A nanobody against a 2Fe-2S ferredoxin

Let me begin with the starting design, a nanobody of 118 residues modelled against a 2Fe-2S ferredoxin from Alteromonadaceae. Every structure and binding effect I describe was predicted by computer, and none was measured.

The target: MTIIKYVDAENNVTEVEAETGESIMSLAVNNMVDGIVGECGGAQACATCHCYLDNKYAKHFSEMSEMEEAMLESAPQRTETSRLSCQLMLKDDTPDIEVSLPSSQY

The starting nanobody: QVQLVESGGGLVRPGGSLRLSCAASGSTSGINLMGWYRQAPGKQRELVARINKKGQTEYADSVKGRFTISRDNAKNAVYLQMNSLKPEDTAVYYCNAYDGGEFAGFYWGQGTQVTVSS

Predicted structure:
């Protein structure tokens, strides 16, 4: 059973059992995790599903597309580890993943 | 596409009860999180209660102990039992659902009016 950890800016941890075929954003929304908004629902038309993905997990997900990078330019608190969680798709062989959340999506 | 239709709103005296219903139709296979929001005149829309397919729930502090959300997964329907109603519960109540499928997005009903007044 794979666990996804969402760590907010105050270091509160929410653990959710992963579901294959969900994005990290979709899983958070469906499990009522605070700190991810996802206004566009995952359509890459907003940056409100912003999270931080440590480089050690990067190999488990597709590389950032040009569209994702463009959207992240408008994300407050962007860092080198920033990703849009709607683009981080869970697979059957995904290990336990931890993502950190910014203090605000705006 | 998903369409949400609310029903069950109306006028009730303080202390009374109402039960709201919301049915989802269309391509509903990707729907998991469903819930109720409300908006009073001049205020922002606020969460009232939400529930996922596993039956986990969350309530606004202002309604805890008075409102109960439930769902029928087979019908993709969600219900809000509202007891001990107060004038401050007066609002338009909107059904909401998140579809996490191919065309992911939040979907909203047209709203049903709840008025609590003597």
């Amino acid at each position: 059973m794979t666990i996804i950890k969402y760590v907010d800016a105050e270091n509160n941890v929410t653990e959710v059992e992963a579901e294959t075929g969900e994005s990290i954003m979709s899983l958070a929304v469906n499990n009522m995790v605070d700190g991810i908004v996802g206004e566009c629902g995952g359509a890459q038309a907003c940056a409100t599903c912003h999270c931080y993905l440590d480089n050690k997990y990067a190999k488990h997900f597709s590389e950032m597309s040009e569209m994702e990078e463009a959207m992240l330019e408008s994300a407050p608190q962007r860092t080198e580890t920033s990703r849009l969680s709607c683009q981080l798709m869970l697979k059957d062989d995904t290990p336990d993943i931890e993502v950190s959340l910014p203090s605000s999506q705006y | 596409q998903v369409q949400l239709v609310e029903s069950g709103g109306g006028l009730v005296r303080p202390g009374g009860s109402l039960r709201l219903s919301c049915a989802a139709s269309g391509s509903t296979s990707g729907i998991n999180l469903m819930g109720w929001y409300r908006q009073a005149p001049g205020k922002q829309r606020e969460l009232v209660a939400r529930i996922n397919k596993k039956g986990q729930t969350e309530y606004a502090d202002s309604v805890k102990g008075r409102f109960t959300i439930s769902r029928d997964n087979a019908k993709n329907a969600v219900y809000l039992q509202m007891n001990s109603l107060k004038p401050e519960d007066t609002a338009v109540y909107y059904c909401n659902a998140y579809d996490g499928g191919e065309f992911a997005g939040f979907y909203w009903g047209q709203g049903t009016q709840v008025t609590v007044s003597s």

Numbering runs sequentially along each chain and follows no antibody scheme. The nanobody sat on a short target helix and the loop after it. In CDR1, Asn32 lay against target Asn30, while Leu33 touched target Val29 and Met32 and hydrogen-bonded through its backbone to Asn30. In CDR2, Arg50 leaned on target Met32, Asn52 bonded to the backbone of target Asn30, and Glu58 stood near the like-charged target Asp34. In CDR3, Tyr98 covered target Met25, Ser26, Val29 and Asn30, and Phe106 met Val29. Each candidate was made from the best design so far, which I will call the incumbent.

1. Y98L was worth a look, because it impaired predicted binding. The CDR3 tyrosine had spread across the target helix from Met25 to Asn30, and with leucine the model found no reliable placement. Leucine is hydrophobic too, but probably lacked the broad, flat face to cover that surface. The starting design remained the incumbent.

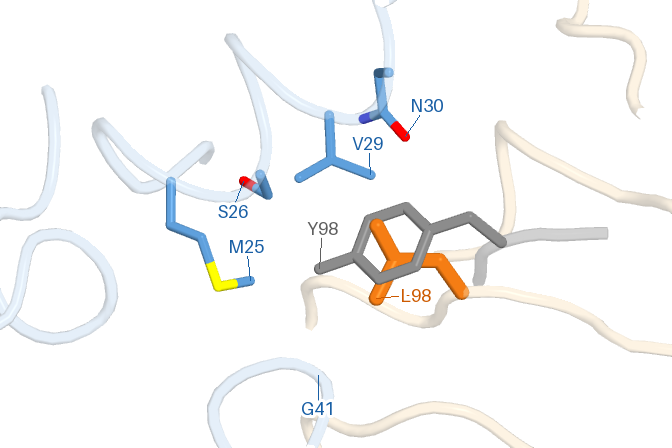
Y98L beside target Met25, Ser26, Val29 and Asn30, with the old side chain gray, the new one orange and target residues blue. Each close-up shows one of several predicted models, with close polar atoms joined by dashes; only those that persist from model to model count as bonds in the text.

2. The R50K+T57I+F106W variant was predicted to bind more avidly than the incumbent, and replaced it. In CDR2, Lys50 still rested on target Met32, Ile57 only grazed it as threonine had, and the unchanged Gln56 and Asn52 now lay against it. In CDR3, Trp106 kept the contact with target Val29 and added a hydrogen bond to the backbone of Gly38. Tryptophan has a ring NH that phenylalanine lacks, a tempting explanation, but the three changes came together.

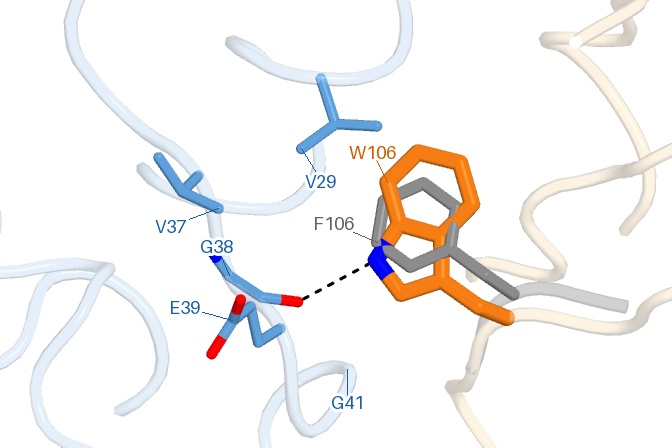
F106W near target Val29, Gly38 and Gly41.

3. Predicted affinity following N52L turned out much lower, and the change was dropped. Asn52 of CDR2 had bonded to the backbone of target Asn30 while touching Met32; the leucine candidate could not be placed with confidence. Leucine is similar in size but its side chain cannot hydrogen-bond, so I infer that the amide mattered.

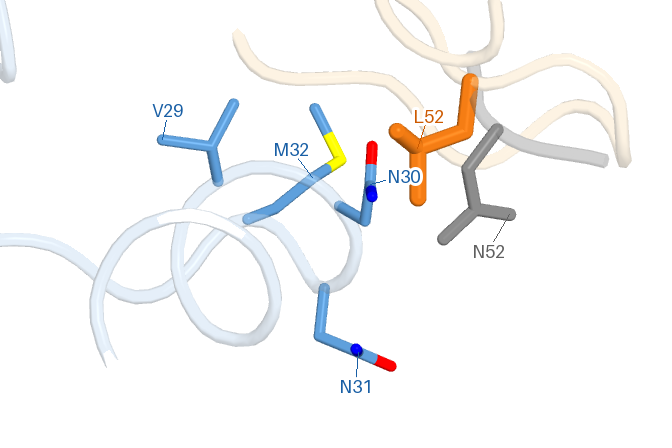
N52L beside target Asn30 and Met32.

4. With I51K+E58Y+Y98F, the incumbent was roughly matched as a predicted binder, and stayed. Position 51 only brushed target Met32, before and after. Tyr58 removed the like charge near target Asp34 but made little contact. Phe98 held on to target Met25, Ser26 and Val29, while losing the contact and backbone hydrogen bond that Tyr98 by now made with target Gly41. The ring may matter more than its hydroxyl, though a gain and a loss could have cancelled.

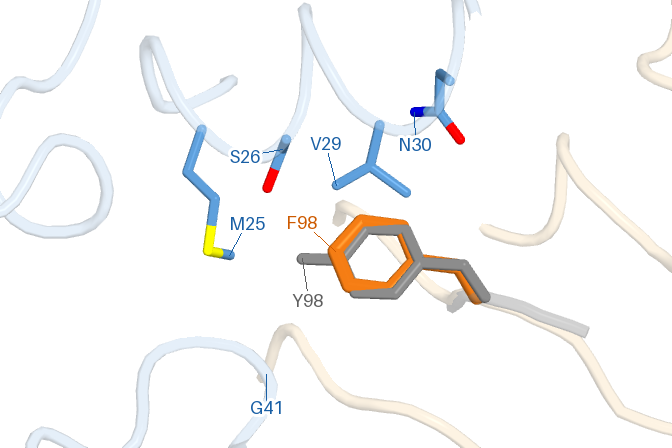
Y98F against target Met25, Ser26, Val29 and Gly41.

5. L33N+K50W+E58M deserved a look, because it severely impaired modelled binding. No dependable pose emerged, and the incumbent stood. Leu33 and Lys50 had both rested on target Met32, so a polar residue at one and a bulky ring at the other may have spoiled that fit. Removing Glu58's charge near target Asp34 was not enough to rescue the combination.

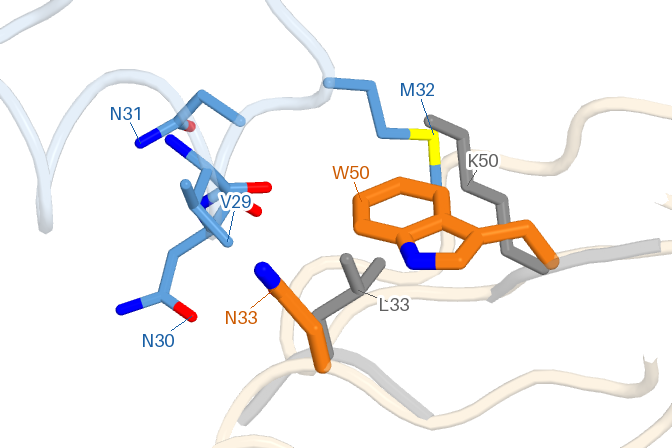
L33N and K50W overlaid on the earlier design's pose, near target Val29, Asn30 and Met32.

6. The N52L+Q56W+E58H variant was expected to bind far less avidly than the incumbent, and was discarded. These CDR2 positions had faced target Asn30, Met32 and Asp34, and the candidate had no convincing pose. Since N52L had done comparable damage alone, we learned little about Trp56 or His58.

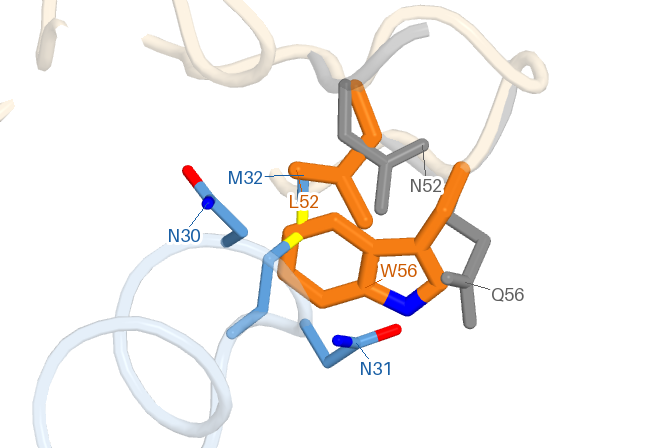
N52L and Q56W overlaid on the earlier design's pose, beside target Asn30, Asn31 and Met32.

7. Computed affinity following N32I+G100L+W106Q came out far lower, so nothing was kept. The changes removed the CDR1 amide lying on target Asn30, added CDR3 bulk where glycine had skimmed target Ser26, and took away the ring that reached target Val29 and Gly38. Any of these might explain why the placement became uncertain.

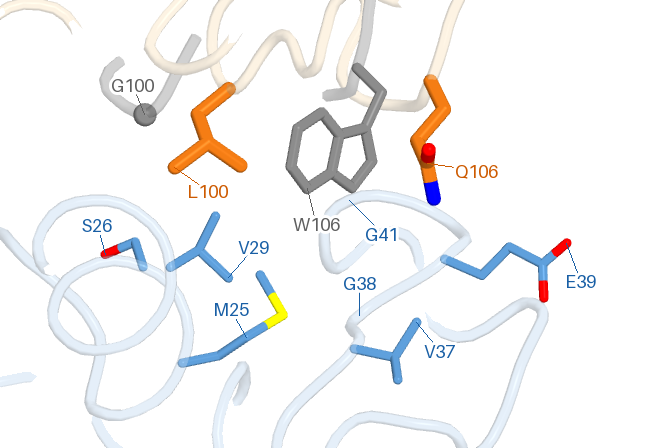
W106Q and G100L near target Ser26, Val29 and Gly38.

8. Against L33Y+N52D+Y98G, the incumbent was by far the better predicted binder, and carried on. Glycine stripped away the ring covering the target helix, aspartate lacked the amide NH that probably bonded to the backbone of target Asn30, and tyrosine enlarged the residue on target Val29 and Met32. No trustworthy pose remained to tell these effects apart.

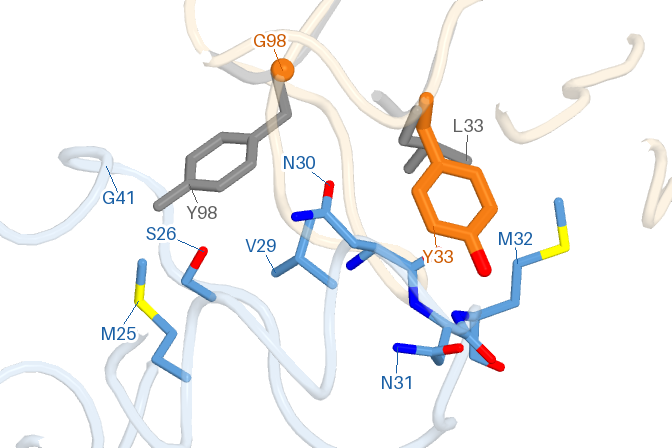
Y98G and L33Y overlaid on the earlier design's pose, near target Met25, Val29, Asn30 and Met32.

9. L33Y alone merited a look, because it sharply weakened predicted binding. Here one CDR1 change was enough to leave the pose in doubt, and it was rejected. Leu33 had fitted against target Val29 and Met32 with its backbone bonded to Asn30, and I suspect a long, rigid ring could not fit at such close range.

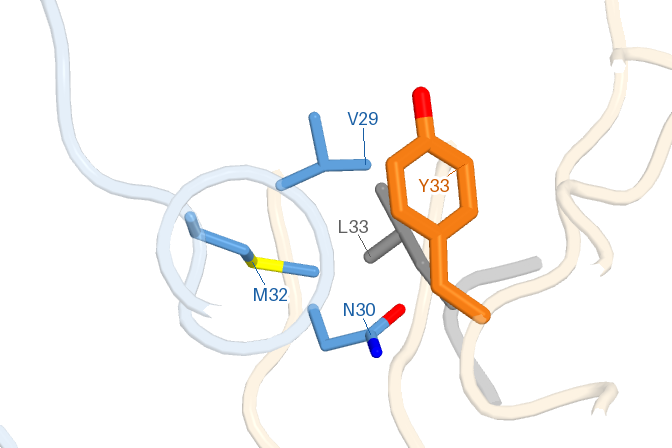
L33Y beside target Val29, Asn30 and Met32.

10. The N52H+I57V+Y98I variant was predicted to bind much less avidly than the incumbent, which was retained. The model could not settle on a placement. Ile57 had hardly touched target Met32, so the likelier causes were replacing Asn52's compact amide beside target Asn30 and losing Tyr98's ring on the helix. Both positions had already proved sensitive alone.

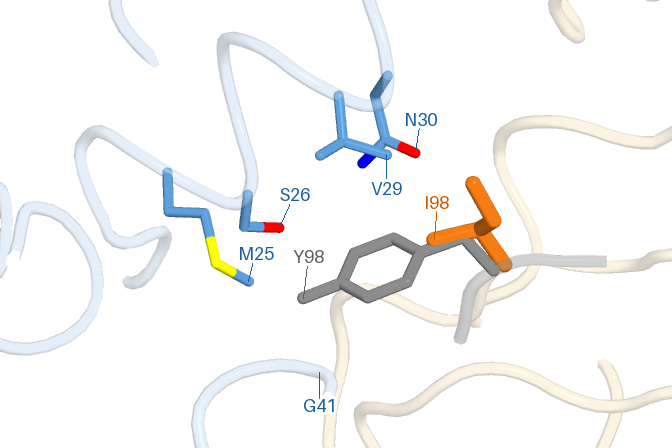
Y98I overlaid on the earlier design's pose, against target Met25, Ser26, Val29 and Gly41.

11. Predicted affinity following G30S+Q56R+A104P turned out higher, giving a new incumbent. In CDR2, Arg56 kept glutamine's contact with target Met32 and added a hydrogen bond to the backbone of Asn31, which suits a long side chain tipped with donors. In CDR3, alanine had grazed target Gly41, whereas Pro104 settled on Gly42 and perhaps stiffened its own loop. The nanobody's position 30 made no lasting contact either way. The credit belonged to the set.

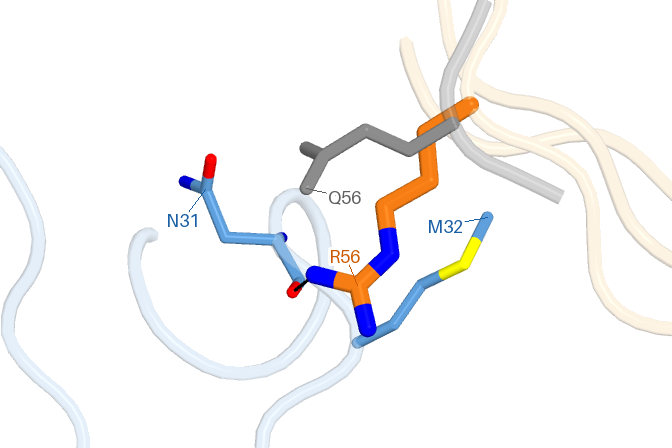
Q56R beside target Asn31 and Met32.

12. Against L33M, the incumbent remained the better binder in the prediction, and was kept. The nanobody's Met33 touched target Asn30 and Met32, but lost leucine's contact with Val29 and its backbone hydrogen bond. Being hydrophobic was apparently not enough here; leucine's compact, branched shape seemed to fit best.

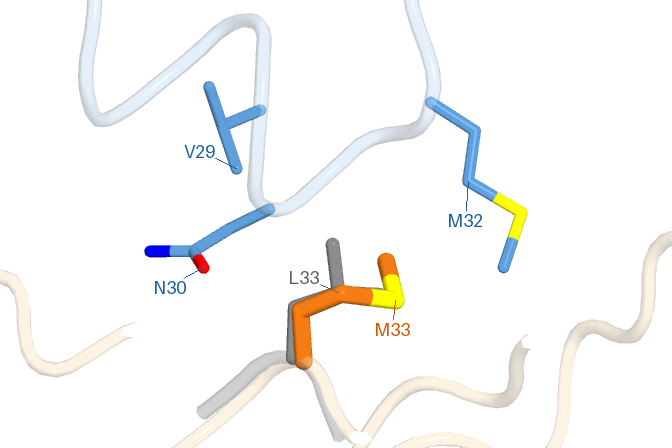
L33M near target Val29, Asn30 and Met32.

13. R56Q+P104A+W106F was worth examining, because it reduced predicted binding. These returns to the starting residues cost the backbone hydrogen bonds to target Asn31 and Gly38 and the contact with Gly42, although Phe106 touched target Val29 and Gly41. That supported the three incumbent residues as a group, and they stayed.

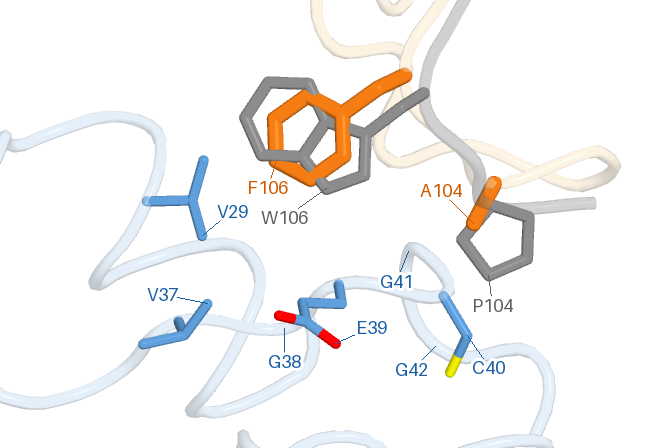
W106F and P104A near target Val29, Gly38, Gly41 and Gly42.

14. The L33P+R56M+G105A variant was expected to bind less avidly than the incumbent, and was set aside. Pro33, which has no backbone NH, lost the bond to target Asn30 and the contact with Met32, keeping only Val29. Met56 lost arginine's hydrogen bond, and position 105 skimmed target Gly41 as before. Elsewhere, the nanobody's Asn32 and Lys54 gained hydrogen bonds to target Asn30 and Asn31 respectively, and Trp106 reached target Glu39, apparently without making up the loss.

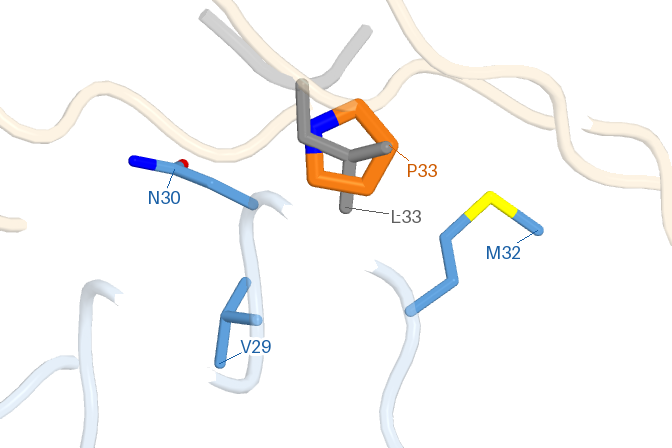
L33P beside target Val29, Asn30 and Met32.

15. Modelled affinity following G100E came out lower, and the glycine stayed. It had only brushed target Ser26, whereas glutamate hydrogen-bonded to Ser26 and Asn30 but approached the like-charged target Glu22. Lys54 gained a salt bridge with target Glu19, Pro104 met target Gly41, and Trp106 bonded to the backbone of target Val37. However, Leu33 lost its backbone bond and Tyr98 left target Met25 and Ser26. Repulsion and a disturbed core probably outweighed the new bonds.

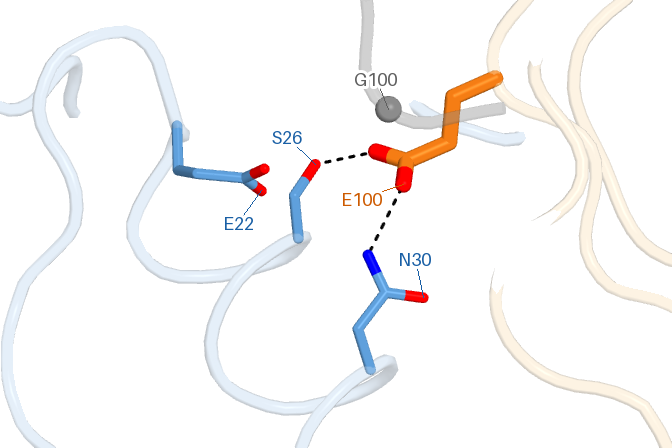
G100E among target Glu22, Ser26 and Asn30.

16. With G100S, the incumbent was about equalled as a predicted binder, and held its place. Small, neutral Ser100 hydrogen-bonded to target Glu22, with no charge to repel it. An exposed bond like that may gain little over bonding to water.

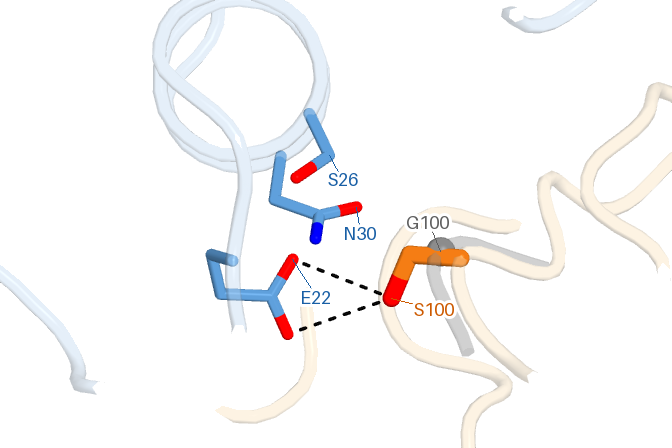
G100S near target Glu22, Ser26 and Asn30.

17. G105A alone was worth a look, because it improved predicted binding, and it became the incumbent. This CDR3 position only grazed target Gly41 as either residue, so the contacts did not explain the gain. Alanine may have steadied the loop next to Trp106. Its earlier appearance in candidate 14 suggests that neighbouring changes in a set can hide a benefit.

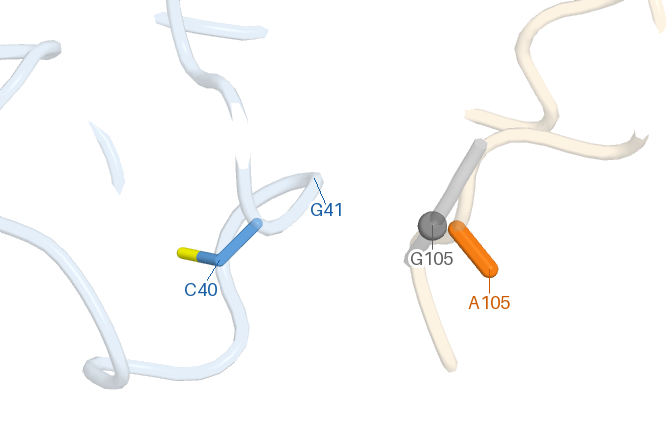
G105A near target Cys40 and Gly41.

That candidate was the best overall. It carried G30S+R50K+Q56R+T57I+A104P+G105A+F106W and was predicted to bind far better than the start, with a moderately confident interface.

The final sequence: QVQLVESGGGLVRPGGSLRLSCAASGSTSSINLMGWYRQAPGKQRELVAKINKKGRIEYADSVKGRFTISRDNAKNAVYLQMNSLKPEDTAVYYCNAYDGGEFPAWYWGQGTQVTVSS

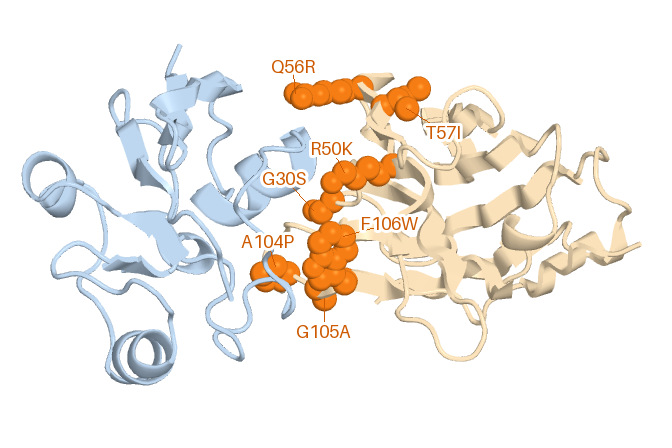
The final complex, with the target pale blue, the nanobody pale orange and side chains that differ from the start as orange spheres.

So what does this target want? The predictions favor a close hydrophobic fit on its Val29 and Met32, surrounded by hydrogen bonds to its backbone. On the nanobody, that means leucine at 33, asparagine at 52 to bond to target Asn30, and an aromatic ring at 98 across the helix, with tyrosine also reaching target Gly41. Trp106 and Arg56 add bonds to target Gly38 and Asn31, though their support comes only from combined changes. Asn32 rests on target Asn30 and Lys50 on target Met32. In CDR3, alanine is favored at 105, and proline at 104 came with an improved set.

The predictions argue against reshaping Leu33, making position 52 hydrophobic, trading the ring at 98 for an aliphatic side chain, or putting an acid at 100 near target Glu22. Glu58 remained near target Asp34, and no candidate tested its removal alone. Above all, they favor preserving the central contacts, since extra hydrogen bonds at the edge did not make up for losing them.